The target is a ParB/Sulfiredoxin domain-containing protein from Erysipelotrichales.

Target sequence: MKIEAAALSEIQFKECAYPKTLKDSLKRIGLNFPIHVRKLRDGYQCVDGAKRLSAIQQILKEDPAFHKFQSIRILVVETARTAPPYHLHNHH

Starting minibinder: NILKEKGMKVGNLEVELLDSSIIEDYVGFWATIKDKKTGEIIDFDMAFNVKNKRLRRKILRLVSSFKKAYKKKNVKEAVKTVDELYEEYKKLNQ

The predicted pose of the binder on its target:
């Protein structure tokens, strides 16, 4: 349970559609709930937050110096070959 | 009550769910309430780090209730559940 920071370029994610209101809210108040990632040898892989990352990517494309997302709050989930984080994402 | 604090009327409100997530001990919830009359937008962007099983169950139940109300376009109930979530959020962050 460690909230860290990463540049967008360090996070692998699948681009996806997002509502414009999400992008607007991100610009207004930034990112509070961290992007959940798995640690890779070189960088991170997104496990939760691809929609938010897609919106952040567009924000930075429009304004590369946008101050709120020069660094992105991330939470590294433990990844074990026999204990995947997916069972922790299932609903109870 | 956020509606009383802002002088907002339910009939003027639009609610949008931007994100909800459950990972380990974290529950994330992000919704907006917009006053169509004034154009004011309030972001309810809440992260709950809940290890307490009873509290976690309460938070998940409130999020589920919001989603049900939201899908039915029951603005009054959706706003009520956001307000309840916000009260729990304030308790955890004081």

All structures and binding effects described here, however plausible, are computed rather than measured.

Round 1 makes the replacement W30Y in strand 2 of the binder, where tryptophan lies against target L22, S25, L26 and I29. Predicted affinity rises sharply, and the variant becomes the parent sequence on which further changes are made. Tyrosine keeps those contacts, reaches target R52, and hydrogen-bonds to S25 and the L26 backbone. Elsewhere, binder D45 gains hydrogen bonds to the backbone of target N32 and F33, and binder Y89 gains one to N32. A smaller ring with a hydroxyl may better suit this partly polar helical surface.

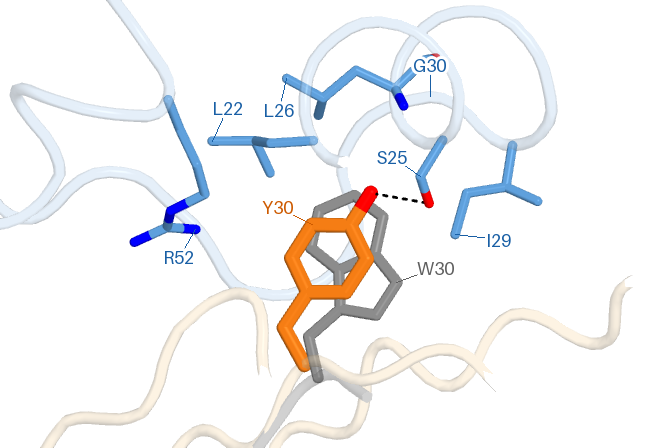
W30Y beside target L22, S25, L26, I29 and R52, with the old side chain gray, the new one orange and target residues blue. Each close-up shows one of several predicted models, with close polar atoms joined by dashes; the description keeps to bonds found in a majority of the models.

Round 2 combines E16L, L18A and S21E in strand 1. Binder E16 and S21 hydrogen-bond to target T21 and D48, respectively, while L18 rests on target T21 and L22. The modelled interface deteriorates severely, and the parent sequence stays. The binder cannot be placed reliably; lost hydrogen bonds, reduced packing and an acid near D48 could each contribute.

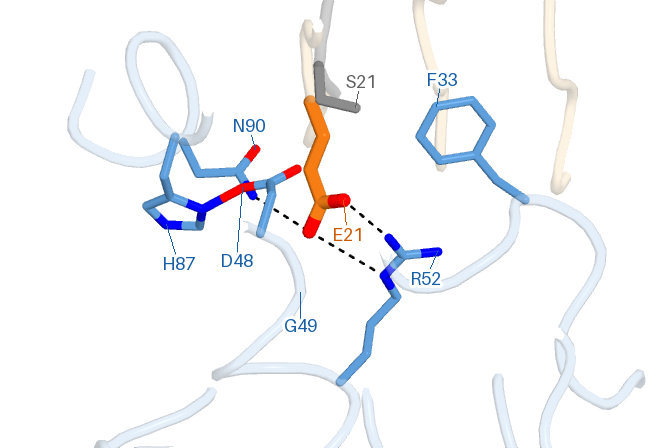
S21E with target F33, D48, G49 and R52.

Round 3 tests D45L in strand 3, where the aspartate touches target N32 and hydrogen-bonds to the backbone of N32 and F33. The replacement is predicted to be highly damaging and is discarded. No dependable binding arrangement emerges, plausibly because a leucine side chain cannot hydrogen-bond to this target loop.

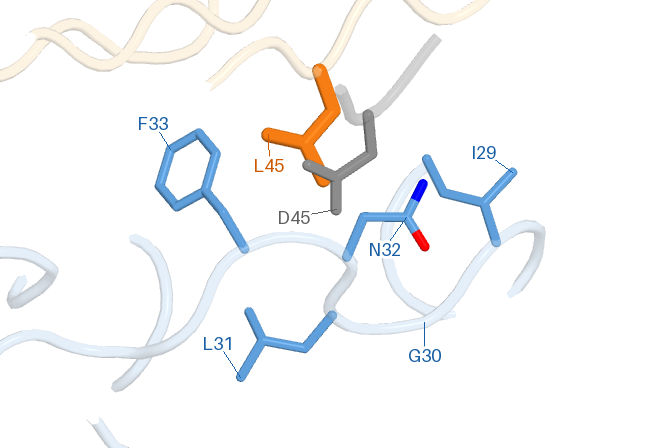
D45L with target I29 through F33.

Round 4 takes L18A alone, shortening the side chain that meets target T21 and L22. Predicted affinity falls, so leucine stays. The binder shifts, A18 only grazes target H92, and the links from binder E16 to target T21 and binder D19 to target R52 disappear. New contacts through binder L17 and Y30 apparently fail to compensate, suggesting that leucine's bulk helps position strand 1.

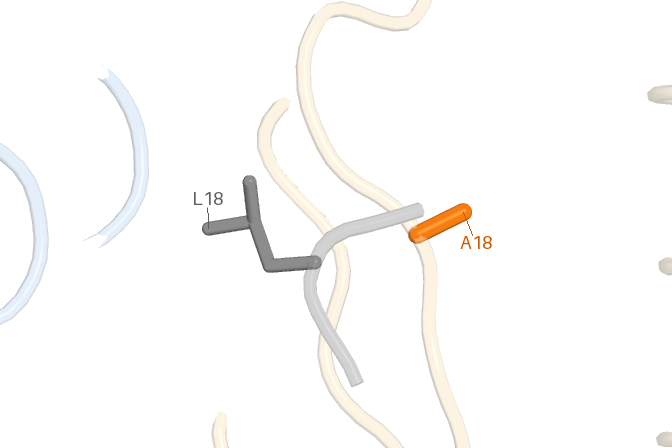
L18A, with the old binder superimposed on the new pose.

Round 5 introduces L18V, V27F and I41W across strands 1, 2 and 3. Binder L18 contacts target T21 and L22, V27 skims target F33, and I41 leans on target R28. This variant underperforms badly in silico and is dropped. Its placement is uncertain, so the effect of a shorter side chain at 18 cannot be separated from possible crowding by the two new rings.

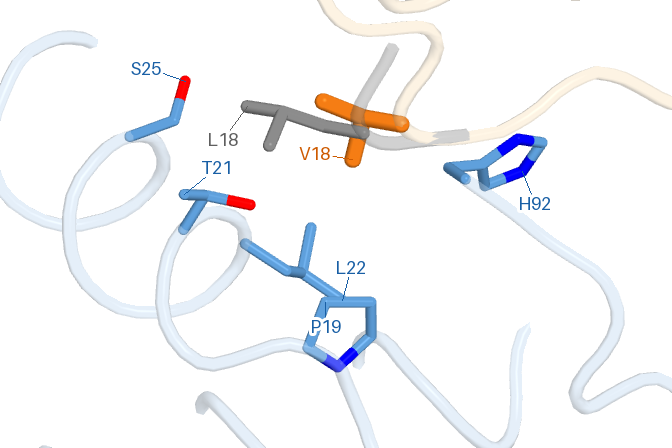
L18V with target P19, T21, L22 and S25.

In round 6, D19E lengthens the strand 1 acid that forms a salt bridge with target R52. Predicted affinity is essentially unchanged, and the parent sequence is retained. E19 loses the bridge and approaches the like-charged target D48, while binder Y30 loses its packing against target L26. These contacts do not explain the neutral result, though the bridge may be dispensable.

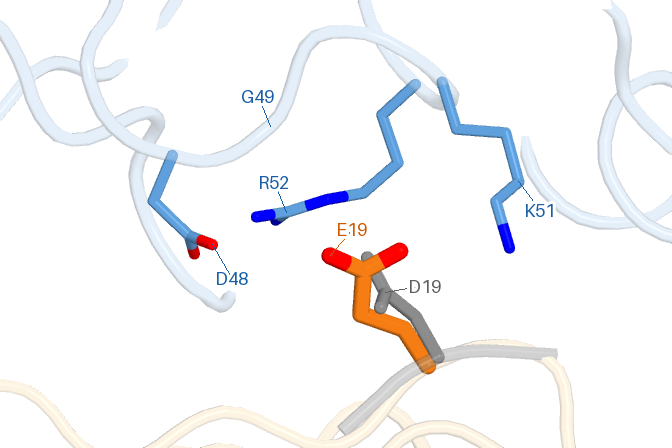
D19E with target D48, G49, K51 and R52.

Round 7 places V27E in strand 2, where valine lightly brushes target F33. Predicted affinity decreases, and valine is kept. The glutamate finds no lasting partner, and binder Y26 loses contact with F33. A charge may be unwelcome beside this aromatic patch.

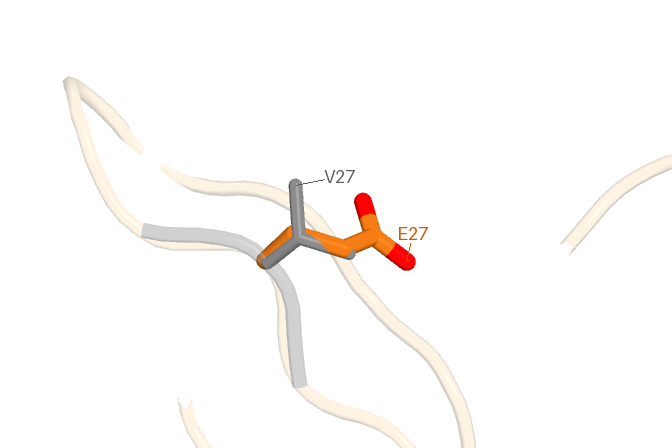
V27E on the binder.

Round 8 makes T32V, also in strand 2, where threonine has only marginal contact with target S25 and R28. The modelled interface improves, and V32 joins the parent sequence. Valine settles against target T21. Exchanging a hydroxyl for a methyl group probably adds nonpolar contact while preserving the branched shape that suits a strand.

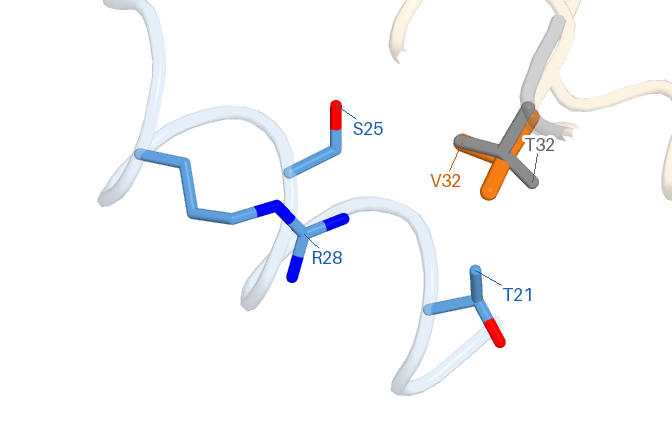
T32V with target T21, S25 and R28.

Round 9 examines I23R in strand 1, where isoleucine sits against target H36 and D48. The replacement is predicted to be tolerated, without clear benefit, and is not adopted. Arginine contacts target H36 and V77 but forms no salt bridge with D48, while target F33 trades contact with binder A47 for D19 and S21. Arginine's long stem may stand in for isoleucine.

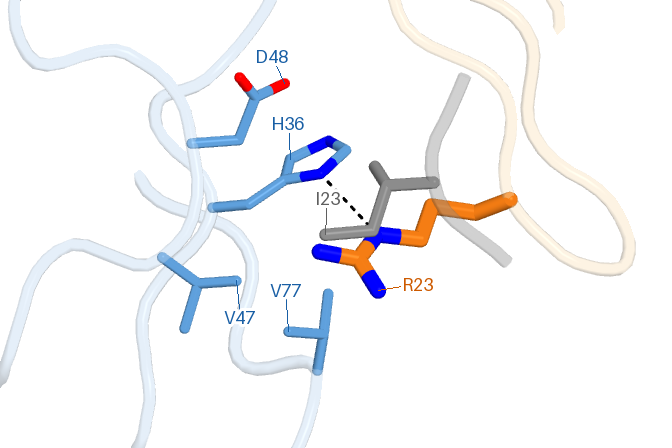
I23R with target H36, V47, D48 and V77.

Round 10 joins L18W and S21Y in strand 1 with E24V in the following loop. Beforehand, L18 meets target T21 and L22, S21 hydrogen-bonds to target D48, and E24 touches target V77. Predicted affinity falls steeply, and none is kept. The complex has no reliable model; the large rings may not fit, but no single replacement can be blamed.

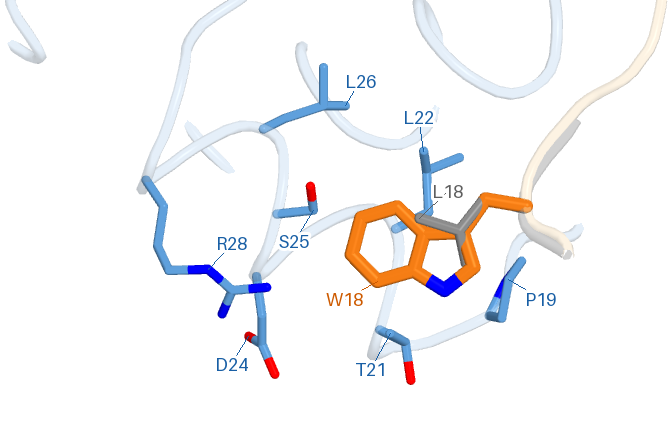
L18W, overlaid on the earlier design's pose, with target P19, T21, L22 and S25.

Round 11 applies Y30W to the tyrosine that contacts target L22, S25, L26, I29 and R52 and hydrogen-bonds to S25. The modelled interface deteriorates markedly, so tyrosine remains. Tryptophan nevertheless keeps all these interactions and adds target L31. The preference agrees with round 1, but the contacts, including the S25 hydrogen bond, do not account for it.

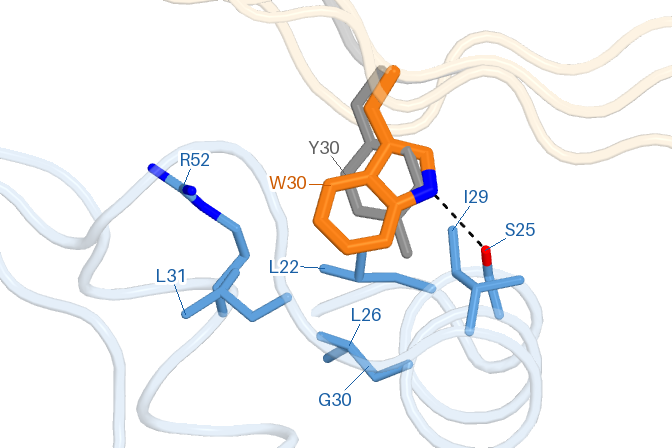
Y30W with target L22, S25, L26, I29, L31 and R52.

Round 12 combines the loop replacements V10P and D25N with A47G in strand 3. Of the original residues, only A47 steadily touches the target, at F33. The set is predicted to be advantageous, and all three enter the parent sequence. P10 has no stable target contact, N25 brushes target M1, and G47 grazes target N32 and F33. Such faint contacts explain little; altered backbone preferences or the removal of a charge might matter, but the effects are not isolated.

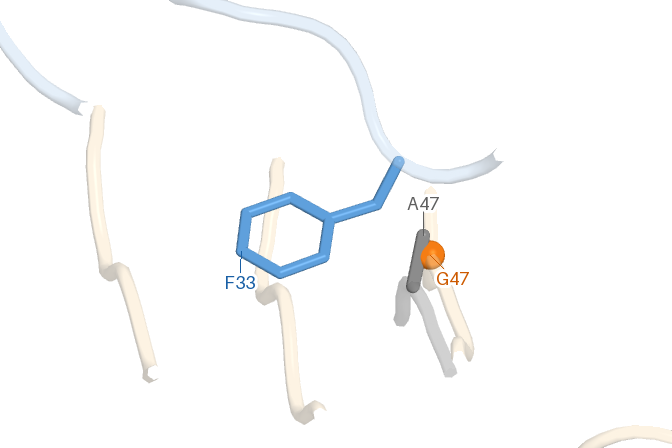
A47G with target F33.

Round 13 brings together L18P, D19A and D45N. Binder L18 contacts target T21 and L22 and now hydrogen-bonds through its backbone to target K51. Binder D19 touches target F33 and pairs with R52, while D45 bonds to the target backbone at N32 and F33. Predicted affinity decreases greatly, and the set is rejected. P18 disengages, A19 only skims N32 and F33, and N45 touches N32 without the former hydrogen bonds. Proline may distort strand 1, so the loss cannot be assigned to D45N alone.

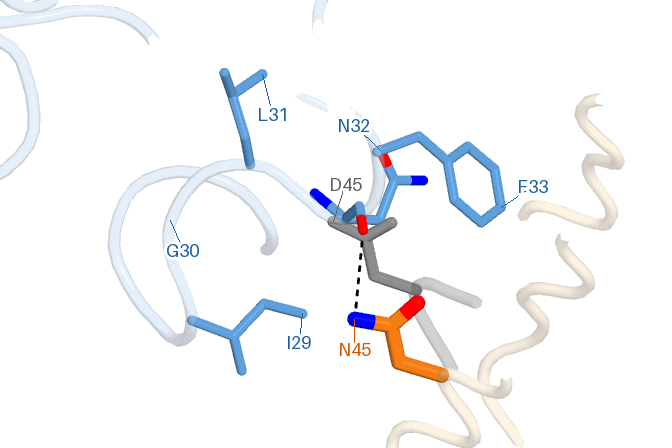
D45N with target I29 through F33.

Round 14 tests S20L in strand 1 with the loop replacements E24K and N52D. Binder S20 lightly touches target F33 and D48, E24 contacts target M1 and hydrogen-bonds to the target E78 backbone, and binder N52 has no steady target partner. The variant strongly underperforms in silico and is set aside. None of the new residues holds a target contact, and binder L18, I23 and Y30 each lose an interaction. Charge reversal at 24 is one possible cause.

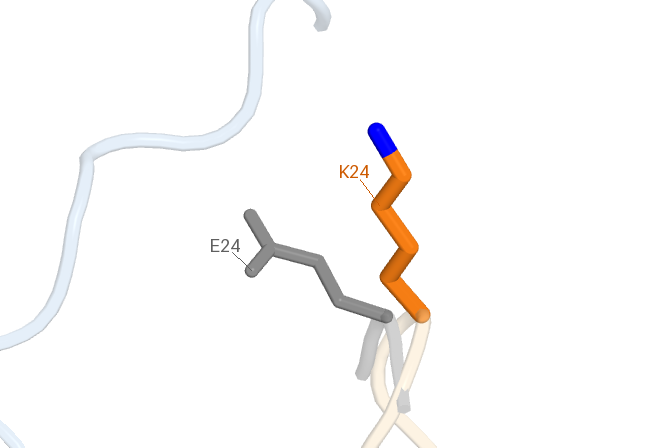
E24K, with the old binder superimposed on the new pose.

Round 15 makes V82T in helix 3, at a position without sustained target contact. Predicted affinity holds about level, and the parent sequence stands. Threonine likewise does not engage the target, which probably explains the indifference.

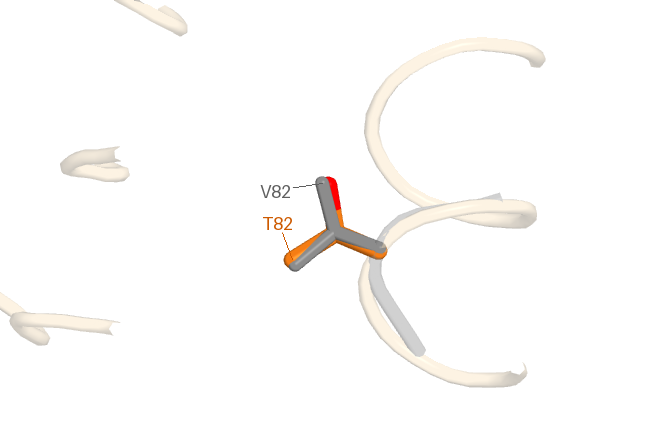
V82T on the binder.

Round 16 introduces I41E in strand 3, where isoleucine lies against target R28. The replacement is predicted to be severely damaging and is not carried forward. No trustworthy placement is obtained. Although glutamate could in principle pair with arginine, R28 already has a salt bridge with binder D43. A second acid may repel D43 while sacrificing nonpolar contact with the arginine stem.

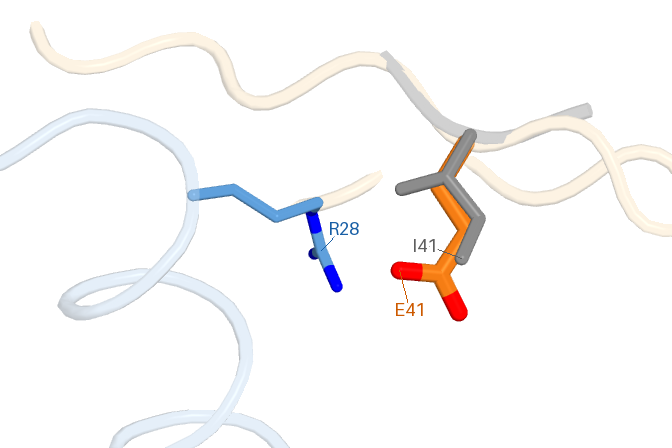
I41E, overlaid on the earlier design's pose, with target R28.

Round 17 tests K68R in helix 2, where lysine makes no persistent target contact. The modelled interface is about as good as before, and lysine is retained. Arginine preserves the charge and also finds no target partner, consistent with a neutral exchange.

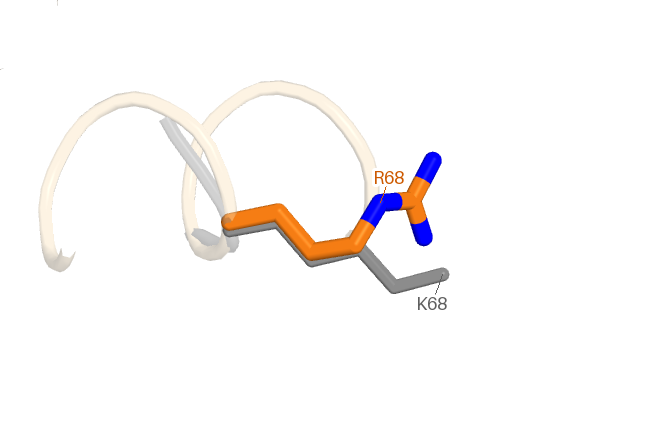
K68R on the binder.

The best design is the parent sequence established in round 12, carrying V10P, D25N, W30Y, T32V and A47G. It far outperforms the starting minibinder in silico, and its interface is modelled with confidence.

Final sequence: NILKEKGMKPGNLEVELLDSSIIENYVGFYAVIKDKKTGEIIDFDMGFNVKNKRLRRKILRLVSSFKKAYKKKNVKEAVKTVDELYEEYKKLNQ

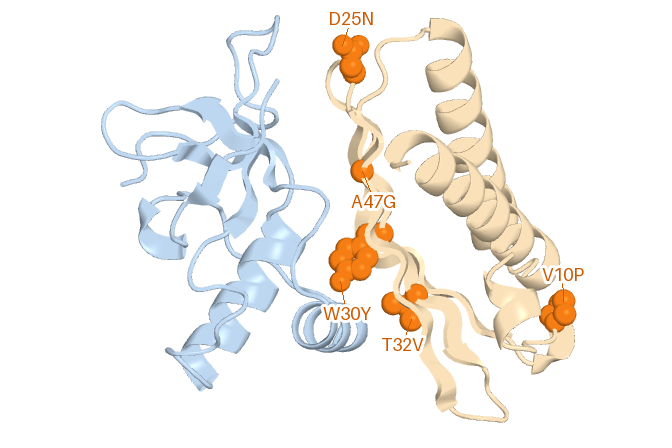
The whole final complex, with the target pale blue, the binder pale orange and side chains that differ from the start as orange spheres.

The predictions favor a binder whose strands cover the target helix from T21 to I29. They prefer tyrosine to tryptophan at binder position 30, supported by nonpolar L18 and V32 near target T21, and I41 against target R28. Among polar contacts, they favor aspartate at binder position 45, bonded to the backbone of target N32 and F33. The best model also hydrogen-bonds binder E16, S21, E24, D43 and Y89 to target T21, D48, E78, S25 and N32, respectively, and rests the ring of binder Y26 on target F33, P34, H36 and L75, although none of these binder positions is tested alone. Binder positions 19 and 23 allow some latitude, accepting glutamate and arginine, respectively. The predictions argue against alanine at 18, acids at 27 or 41, and leucine at 45, and suggest caution in changing several established contacts at once.